Nanobody variants against the Alloprevotella DUF2141 domain-containing protein

Target, the DUF2141 domain-containing protein from Alloprevotella: MKKFLFVLICSAWFGLNQMKAQSLTVHIQGIEQDKGKVFVALFNSQETWLKQSFKSLEQDVTGATCTVTFSDLPKGEYAIAIFHDENGNGTMDFGKMGIPIEKFGFSNDAKCVMGPPAFEDAKIVFEKDAESTINLQKVEL

Starting nanobody, numbered sequentially: QLQLVESGGGLVQAGGSMRLSCAASRNVYAFDYGWHRQAPGKQRELVAKILFDFTNYADSVKGRFTISRDNTKNTVYLQMNSLKVEDTAVYYCAAVALGSGRPYWGQGTQVTVSS

Backbone model:
């Protein structure tokens, strides 16, 4: 009875401490069209970088900036990929210019040279509540 | 160089189902994949798209068609249920790498829905 109750009390106290949220807030800038959605994918390793997200969020665009928050993040290494889908569910016509007009971004404003950046260039070391600012960019022809 | 090969098309009765496959020569997750279709005498239209975990559908196929991927096989699928004669078209797989402007197209696969 007392030993069982002690274990329950410790488990409850430990569970409460594990539920303490640590959050990464992402400030997204450079949104040119006040429509559609921003899609934000969070990755937690080089092995899964741009292959399988750890978490993902979407948010409707209401202005030139947008803020999303990833809650309950364990300590570790992360990287972020963002795109703005202006048409949401529209008909996309690749034939006209052959290029989608969507803007995109990566954590640390990592550069795209012939494709997406390496995980190491986009990496955020997350230990406690933090903020990251990401500026959306376009593909230049 | 990314190569896309569609398969799975053919003849199907109205109300039936069919699954199209698009095999990619490399990693599919970081690509904005779309299924497009072109019916006789019509313009090519987007049917479905997938990027990361996000999907979108044309209104005409919502609830009937499902886009998905298997990253271990570098393959994107289009599951088509409750097929209608109006779904008759050549179906094309297309891809654009995130952060790149270069589209890649498959050769297309014919889907014919008979009444």
């Amino acid at each position: 009875m007392k030993k069982f109750l002690f274990v329950l009390i410790c488990s409850a106290w430990f569970g409460l401490n594990q539920m303490k949220a640590q959050s990464l807030t992402v400030h997204i800038q450079g949104i040119e069209q006040d429509k559609g959605k921003v899609f934000v994918a969070l990755f937690n390793s080089q092995e899964t970088w741009l292959k399988q997200s750890f978490k993902s969020l979407e948010q409707d665009v209401t202005g030139a900036t947008c803020t999303v928050t990833f809650s309950d993040l364990p300590k570790g290494e992360y990287a972020i990929a963002i795109f703005h889908d202006e048409n949401g569910n529209g008909t996309m016509d690749f034939g006209k210019m052959g290029i989608p007009i969507e803007k995109f971004g990566f954590s640390n404003d990592a550069k795209c040279v012939m494709g997406p950046p390496a995980f190491e260039d986009a990496k955020i070391v997350f230990e406690k509540d933090a903020e990251s600012t990401i500026n959306l960019q376009k593909v230049e022809l | 160089q990314l190569q896309l090969v569609e398969s799975g098309g053919g003849l199907v009765q109205a109300g039936g189902s069919m699954r199209l496959s698009c095999a990619a020569s490399r990693n599919v997750y970081a690509f904005d994949y779309g299924w497009h279709r072109q019916a006789p005498g019509k313009q090519r239209e987007l049917v479905a798209k997938i990027l990361f975990d996000f999907t979108n559908y044309a209104d005409s196929v919502k609830g009937r068609f499902t886009i998905s991927r298997d990253n271990t096989k570098n393959t994107v699928y289009l599951q088509m249920n409750s097929l209608k004669v109006e779904d008759t078209a050549v179906y094309y797989c297309a891809a654009v790498a995130l952060g790149s402007g270069r589209p890649y197209w498959g050769q297309g696969t014919q889907v014919t829905v008979s009444s």

All structures and binding outcomes here are computed predictions, and none has been measured.

1. Tyr29Gln + Leu98Arg is predicted to bind more weakly than the starting design, our first reference. In the reference, Tyr29 in CDR1 rests on target Leu50, and Leu98 in CDR3 lies against target Phe104 and Phe106. The variant cannot be placed reliably. Polar replacements probably suit these hydrophobic partners poorly, though neither can be blamed alone.

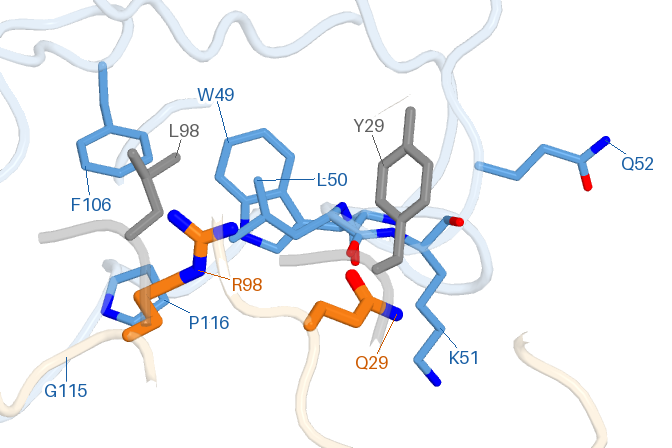
Tyr29Gln + Leu98Arg laid onto the reference pose, with old side chains gray, new ones orange and target residues, including Leu50 and Phe106, blue. Throughout, dashed lines are the polar contacts of just the one model drawn; the text follows the consensus of the predictions, so the two can differ.

2. Asp32Thr + Asn56Ser leaves predicted binding about the same. Thr32 removes a negative charge near target Glu102 and touches target Phe94, while Ser56 trades a hydrogen bond to target Asp85 for contact with Thr91. The gains and losses may cancel, and neither replacement is kept.

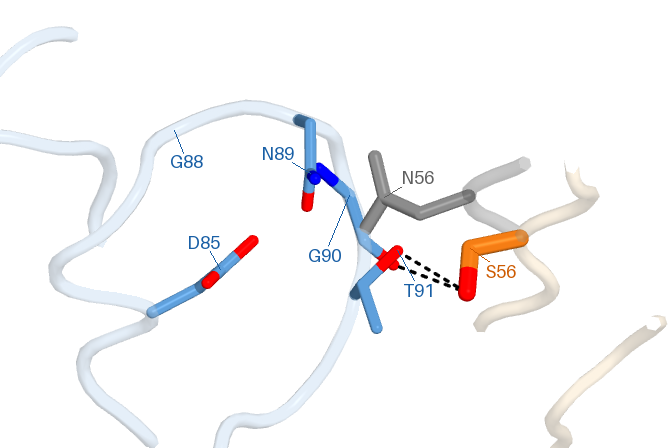
Asn56Ser beside target Asp85, Asn89 and Thr91.

3. With Tyr29Asp, the predicted effect is neutral. The short acid gives up target Leu50 and only grazes Lys51, and binder Val96 and Pro103 also lose contacts. The contacts do not explain why this costs so little. The reference stands.

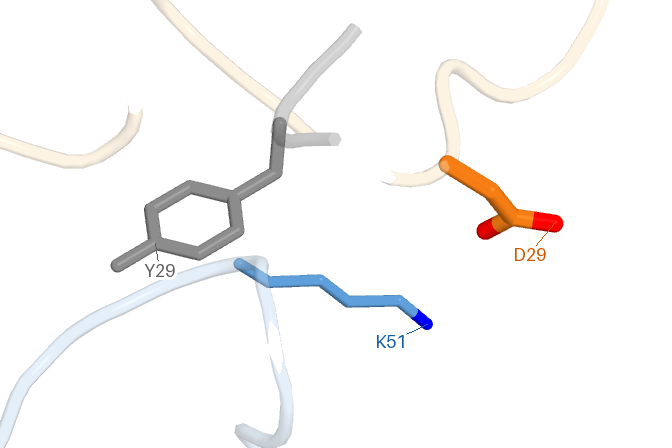
Tyr29Asp near target Lys51, with the old binder laid onto the new pose.

4. Phe54Tyr + Pro103Ser is predicted to bind about as well as the reference and is not kept. In CDR2, Tyr54 retains target Phe39 and Phe83 but leaves Ser56 and Leu57, and it hydrogen-bonds to target Asp85. In CDR3, Ser103 loses proline's contact with target Gly98. The new bond may offset the lost packing.

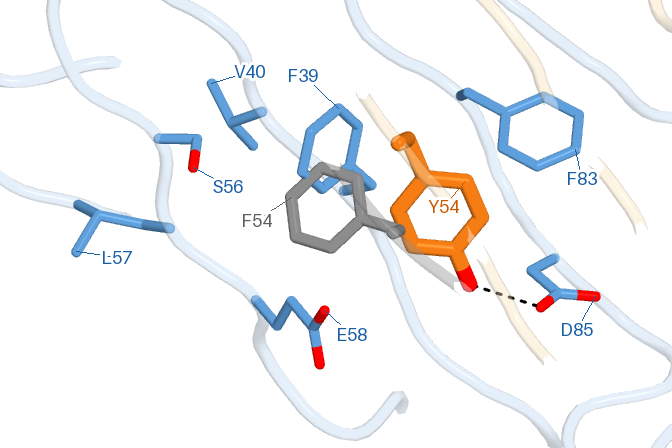
Phe54Tyr among target Phe39, Phe83 and Asp85.

5. Tyr29Phe is predicted to bind more tightly and becomes the reference. Where tyrosine meets only target Leu50, phenylalanine also reaches Phe43, Lys51, Gln52 and Ser53. In this pose, dropping the hydroxyl apparently lets the ring settle more fully against the target loop.

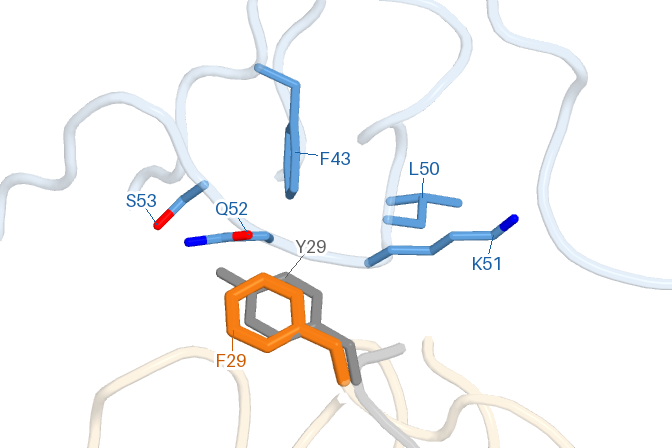
Tyr29Phe with target Phe43 and the loop from Leu50 to Ser53.

6. The predicted effect of Tyr33Met is positive, so it joins Phe29 in the reference. Neither side chain at this CDR1 position makes lasting contact with the target, and some contacts disappear elsewhere, including a backbone hydrogen bond between binder Ala30 and target Leu50. The contacts do not account for the gain; an indirect effect on loop shape is possible.

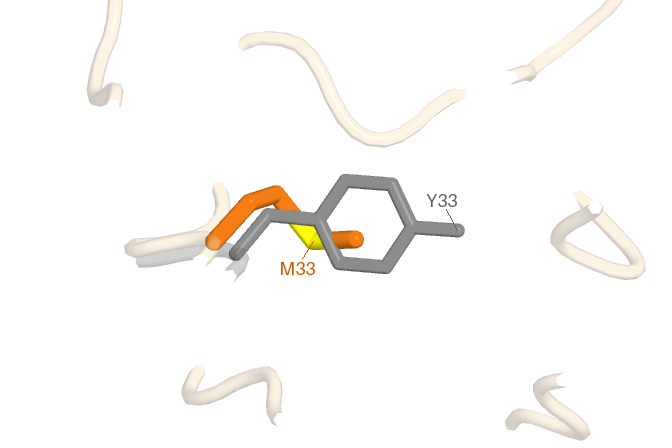
Tyr33Met, with no target residue close enough to draw.

7. Phe52Leu makes little predicted difference, and Phe52 stays. Leucine in this CDR2 position keeps target Ala41 and Phe83 but no longer reaches Ala81, while polar contacts rearrange elsewhere. A smaller hydrophobic side chain seems able to do much of the ring's job.

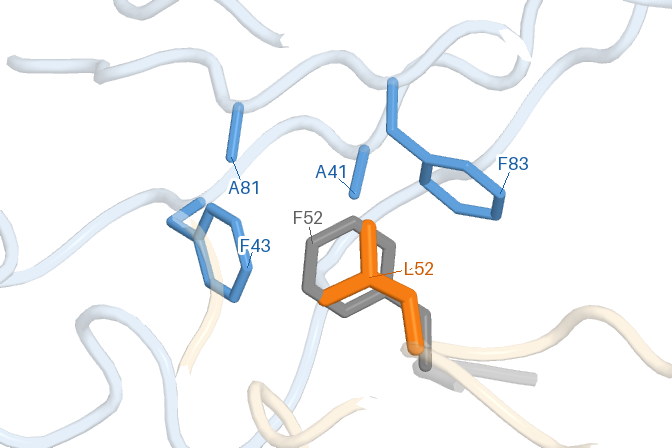
Phe52Leu facing target Ala41, Ala81 and Phe83.

8. Phe54Leu + Val96Pro is predicted to bind far worse. In the reference, Phe54 covers target Phe39, Ser56 and Glu58, and Val96 in CDR3 sits against target Met92 and Phe94. No trustworthy pose emerges for the variant. Leucine offers less flat surface and proline restricts the backbone, so either could be responsible.

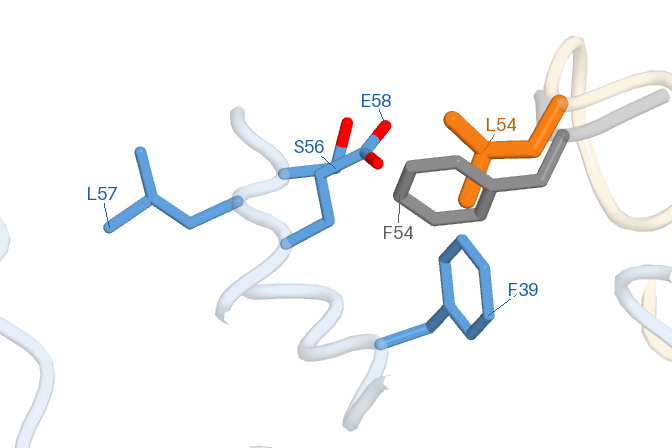
Phe54Leu laid onto the reference pose near target Phe39, Ser56 and Glu58.

9. For Pro103Val, the predicted effect is strongly negative. Pro103 has no persistent target contact in this reference, yet the placement of the variant becomes uncertain. Proline may help shape CDR3, although serine is tolerated here in design 4, so the trouble could lie with the branched valine.

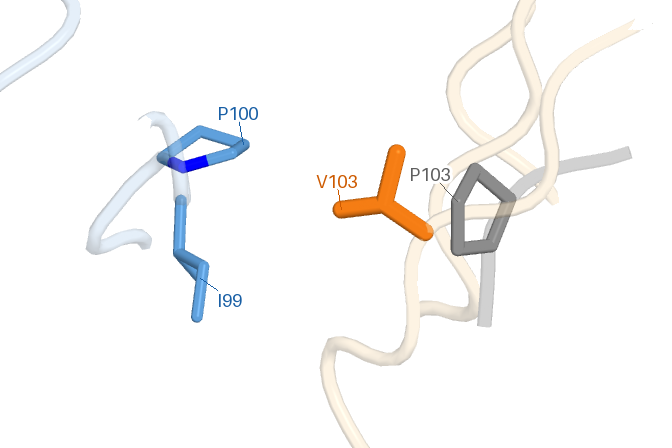
Pro103Val near target Ile99 and Pro100.

10. Asp32Thr + Arg102Gly is predicted to bind much more weakly. Asp32 touches target Met92 and hydrogen-bonds to its backbone, whereas Thr32 finds no stable partner. Binder position 102 has no regular contact either way, but glycine could loosen CDR3. Since Asp32Thr also appears in the neutral design 2, it cannot simply take the blame.

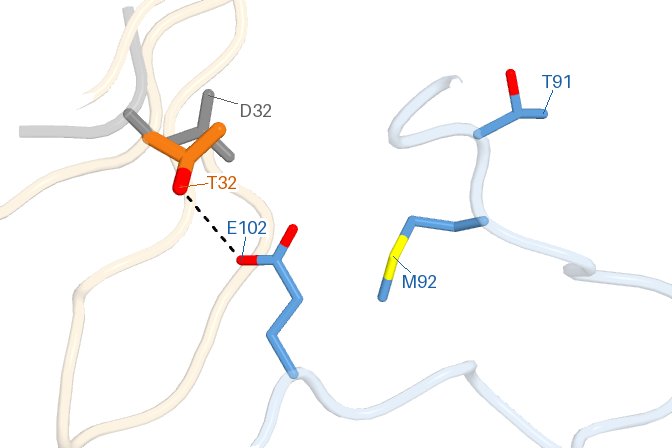
Asp32Thr beside target Thr91, Met92 and Glu102.

11. Gly99Ile has a large negative predicted effect. This CDR3 glycine only brushes the target, while isoleucine presses against target Phe104, Phe106, Cys112, Gly115 and Pro116. However, binder Leu98 loses target Phe106, and binder Asn56 loses its hydrogen bond to the backbone of target Asn89. The extra bulk may displace better interactions than it adds.

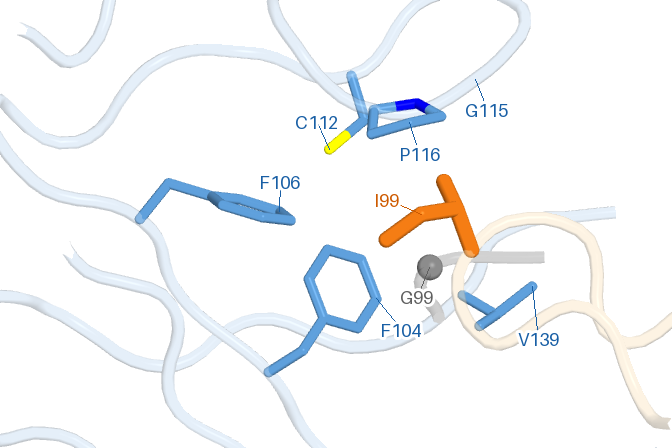
Gly99Ile among target Phe104, Phe106, Cys112 and Pro116.

12. The design with Phe29Ile + Val96Phe is predicted to bind far worse. Ile29 keeps only target Lys51 from the ring's broad footprint, and Phe96 meets target Ile99 and Pro100 in place of Met92 and Phe94. The binder shifts as well. Lost packing at one position and added bulk at the other could both contribute.

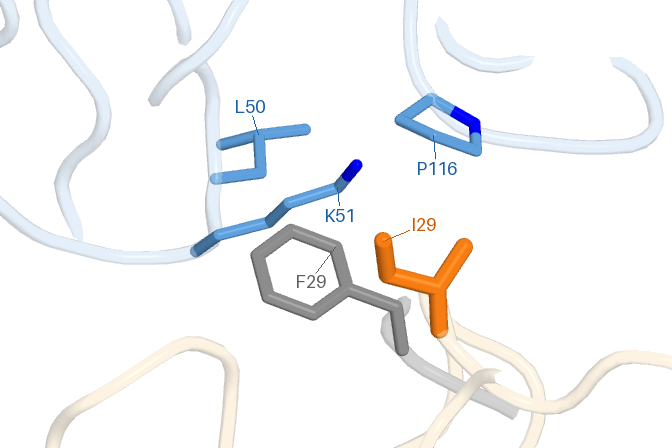
Phe29Ile near target Leu50, Lys51 and Pro116, with the old binder laid onto the new pose.

13. Phe29Tyr + Leu51Ile is predicted to bind better, and both replacements enter the reference. In a shifted pose, the restored Tyr29 lies on target Phe43, Lys51, Gln52 and Ser53 and hydrogen-bonds to Ser53. In CDR2, Ile51 adds target Phe39 and Asp85 to leucine's contact with Phe83. Given design 5, the value of the hydroxyl probably depends on a pose that offers it a partner, but neither replacement is tested alone on this reference.

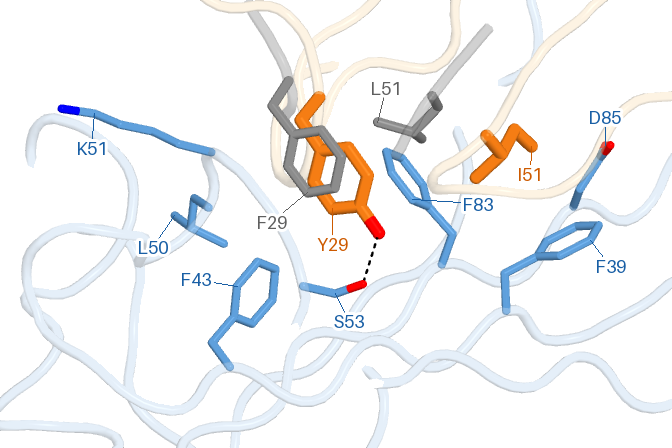
Phe29Tyr + Leu51Ile with target Phe39, Phe43, Ser53, Phe83 and Asp85.

14. Asp53Gln is predicted to bind much more weakly. Asp53 in CDR2 hydrogen-bonds to target Ser53 and Ser56; glutamine loses both bonds and leans on target Phe39, which binder Ile51 no longer touches. A short carboxylate seems better matched to the serines than a longer, neutral amide.

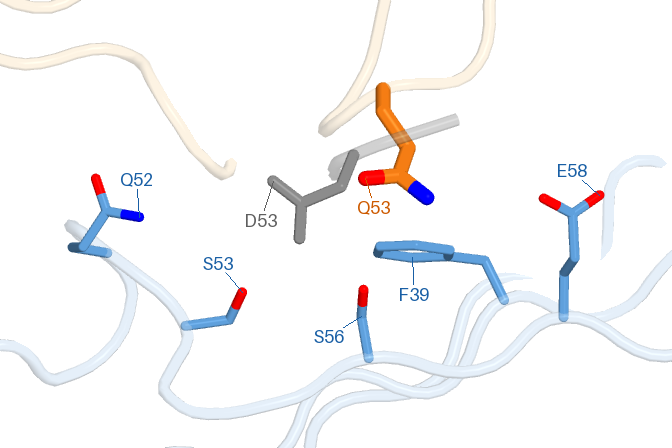
Asp53Gln beside target Phe39, Ser53 and Ser56.

15. Pro103Val, now made on the updated reference, has a strongly negative predicted effect. Proline makes no consistent contact and valine merely skims target Ile99, so the contacts offer no explanation. The agreement with design 9 suggests that valine disturbs the loop itself.

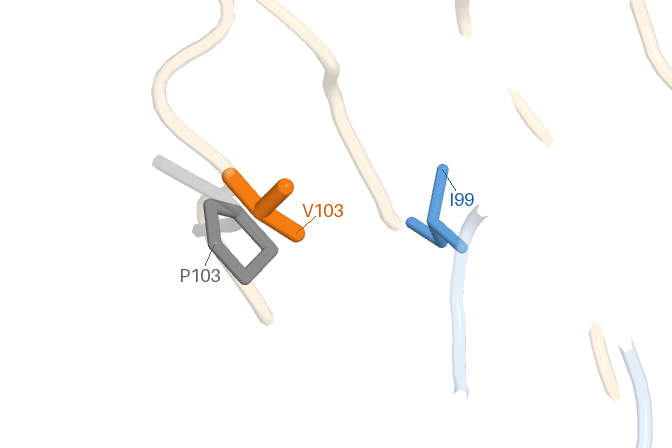
Pro103Val near target Ile99.

16. With Gly99Asn, the nanobody is predicted to bind far worse. Asparagine gains packing against target Cys112 and Gly115, but over in CDR1, Asn27 and Tyr29 lose their hydrogen bonds to the target's Lys51 backbone and Ser53, respectively. Both a polar and a hydrophobic replacement fare badly here, which suggests that glycine's small size or backbone freedom matters.

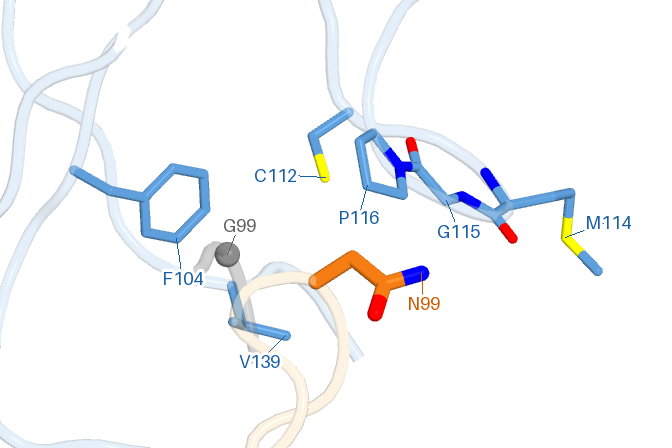
Gly99Asn among target Phe104, Cys112 and Gly115.

17. Asp53Leu + Tyr57His is predicted to bind much more weakly, and its pose is unreliable. Leucine cannot reproduce the side-chain hydrogen bonds to target Ser53 and Ser56, while Tyr57 in CDR2 has only a glancing contact with target Asn89 to lose. Design 14 makes the loss of aspartate the likelier cause, though histidine may contribute.

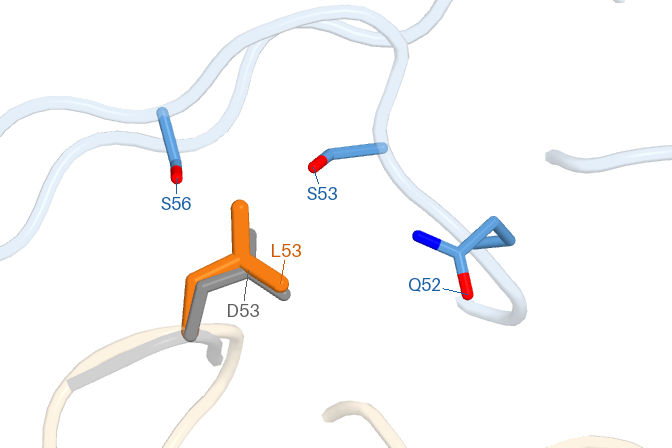
Asp53Leu laid onto the reference pose near target Gln52, Ser53 and Ser56.

The best overall is design 13, which has a confidently modelled interface and is predicted to bind far better than the start. Because binder position 29 returns to tyrosine, its net changes are Tyr33Met + Leu51Ile.

Final sequence: QLQLVESGGGLVQAGGSMRLSCAASRNVYAFDMGWHRQAPGKQRELVAKIIFDFTNYADSVKGRFTISRDNTKNTVYLQMNSLKVEDTAVYYCAAVALGSGRPYWGQGTQVTVSS

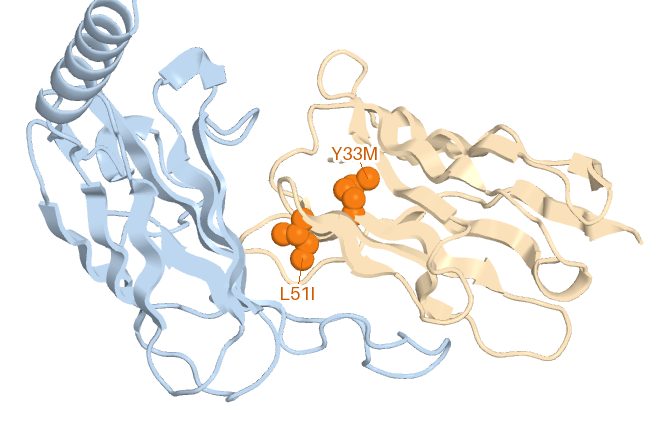
The final complex, with the target pale blue, the binder pale orange and the Tyr33Met + Leu51Ile side chains as orange spheres.

Against this target, the predictions favor hydrophobic cover for the exposed strands. Binder Ile51, Phe52 and Phe54 share the surface around target Phe39, Ala41 and Phe83, and binder Leu98 covers target Phe83, Phe104 and Phe106. Leucine is tolerated at binder position 52, and methionine is preferred to tyrosine at 33 despite making no steady contact.

Around that patch, they favor an aromatic ring at binder position 29 against target Phe43 and the Lys51 to Ser53 loop, with the choice of phenylalanine or tyrosine apparently depending on the pose. They also favor aspartate at binder position 53 for target Ser53 and Ser56. Binder Lys49 forms a salt bridge with target Asp85, although no design tests it.

In the binder, the changes to avoid are a longer, neutral side chain in place of Asp53, added bulk at Gly99, and valine at 103. Arginine at 98 and proline or phenylalanine at 96 are also suspect, though that evidence comes only from paired replacements.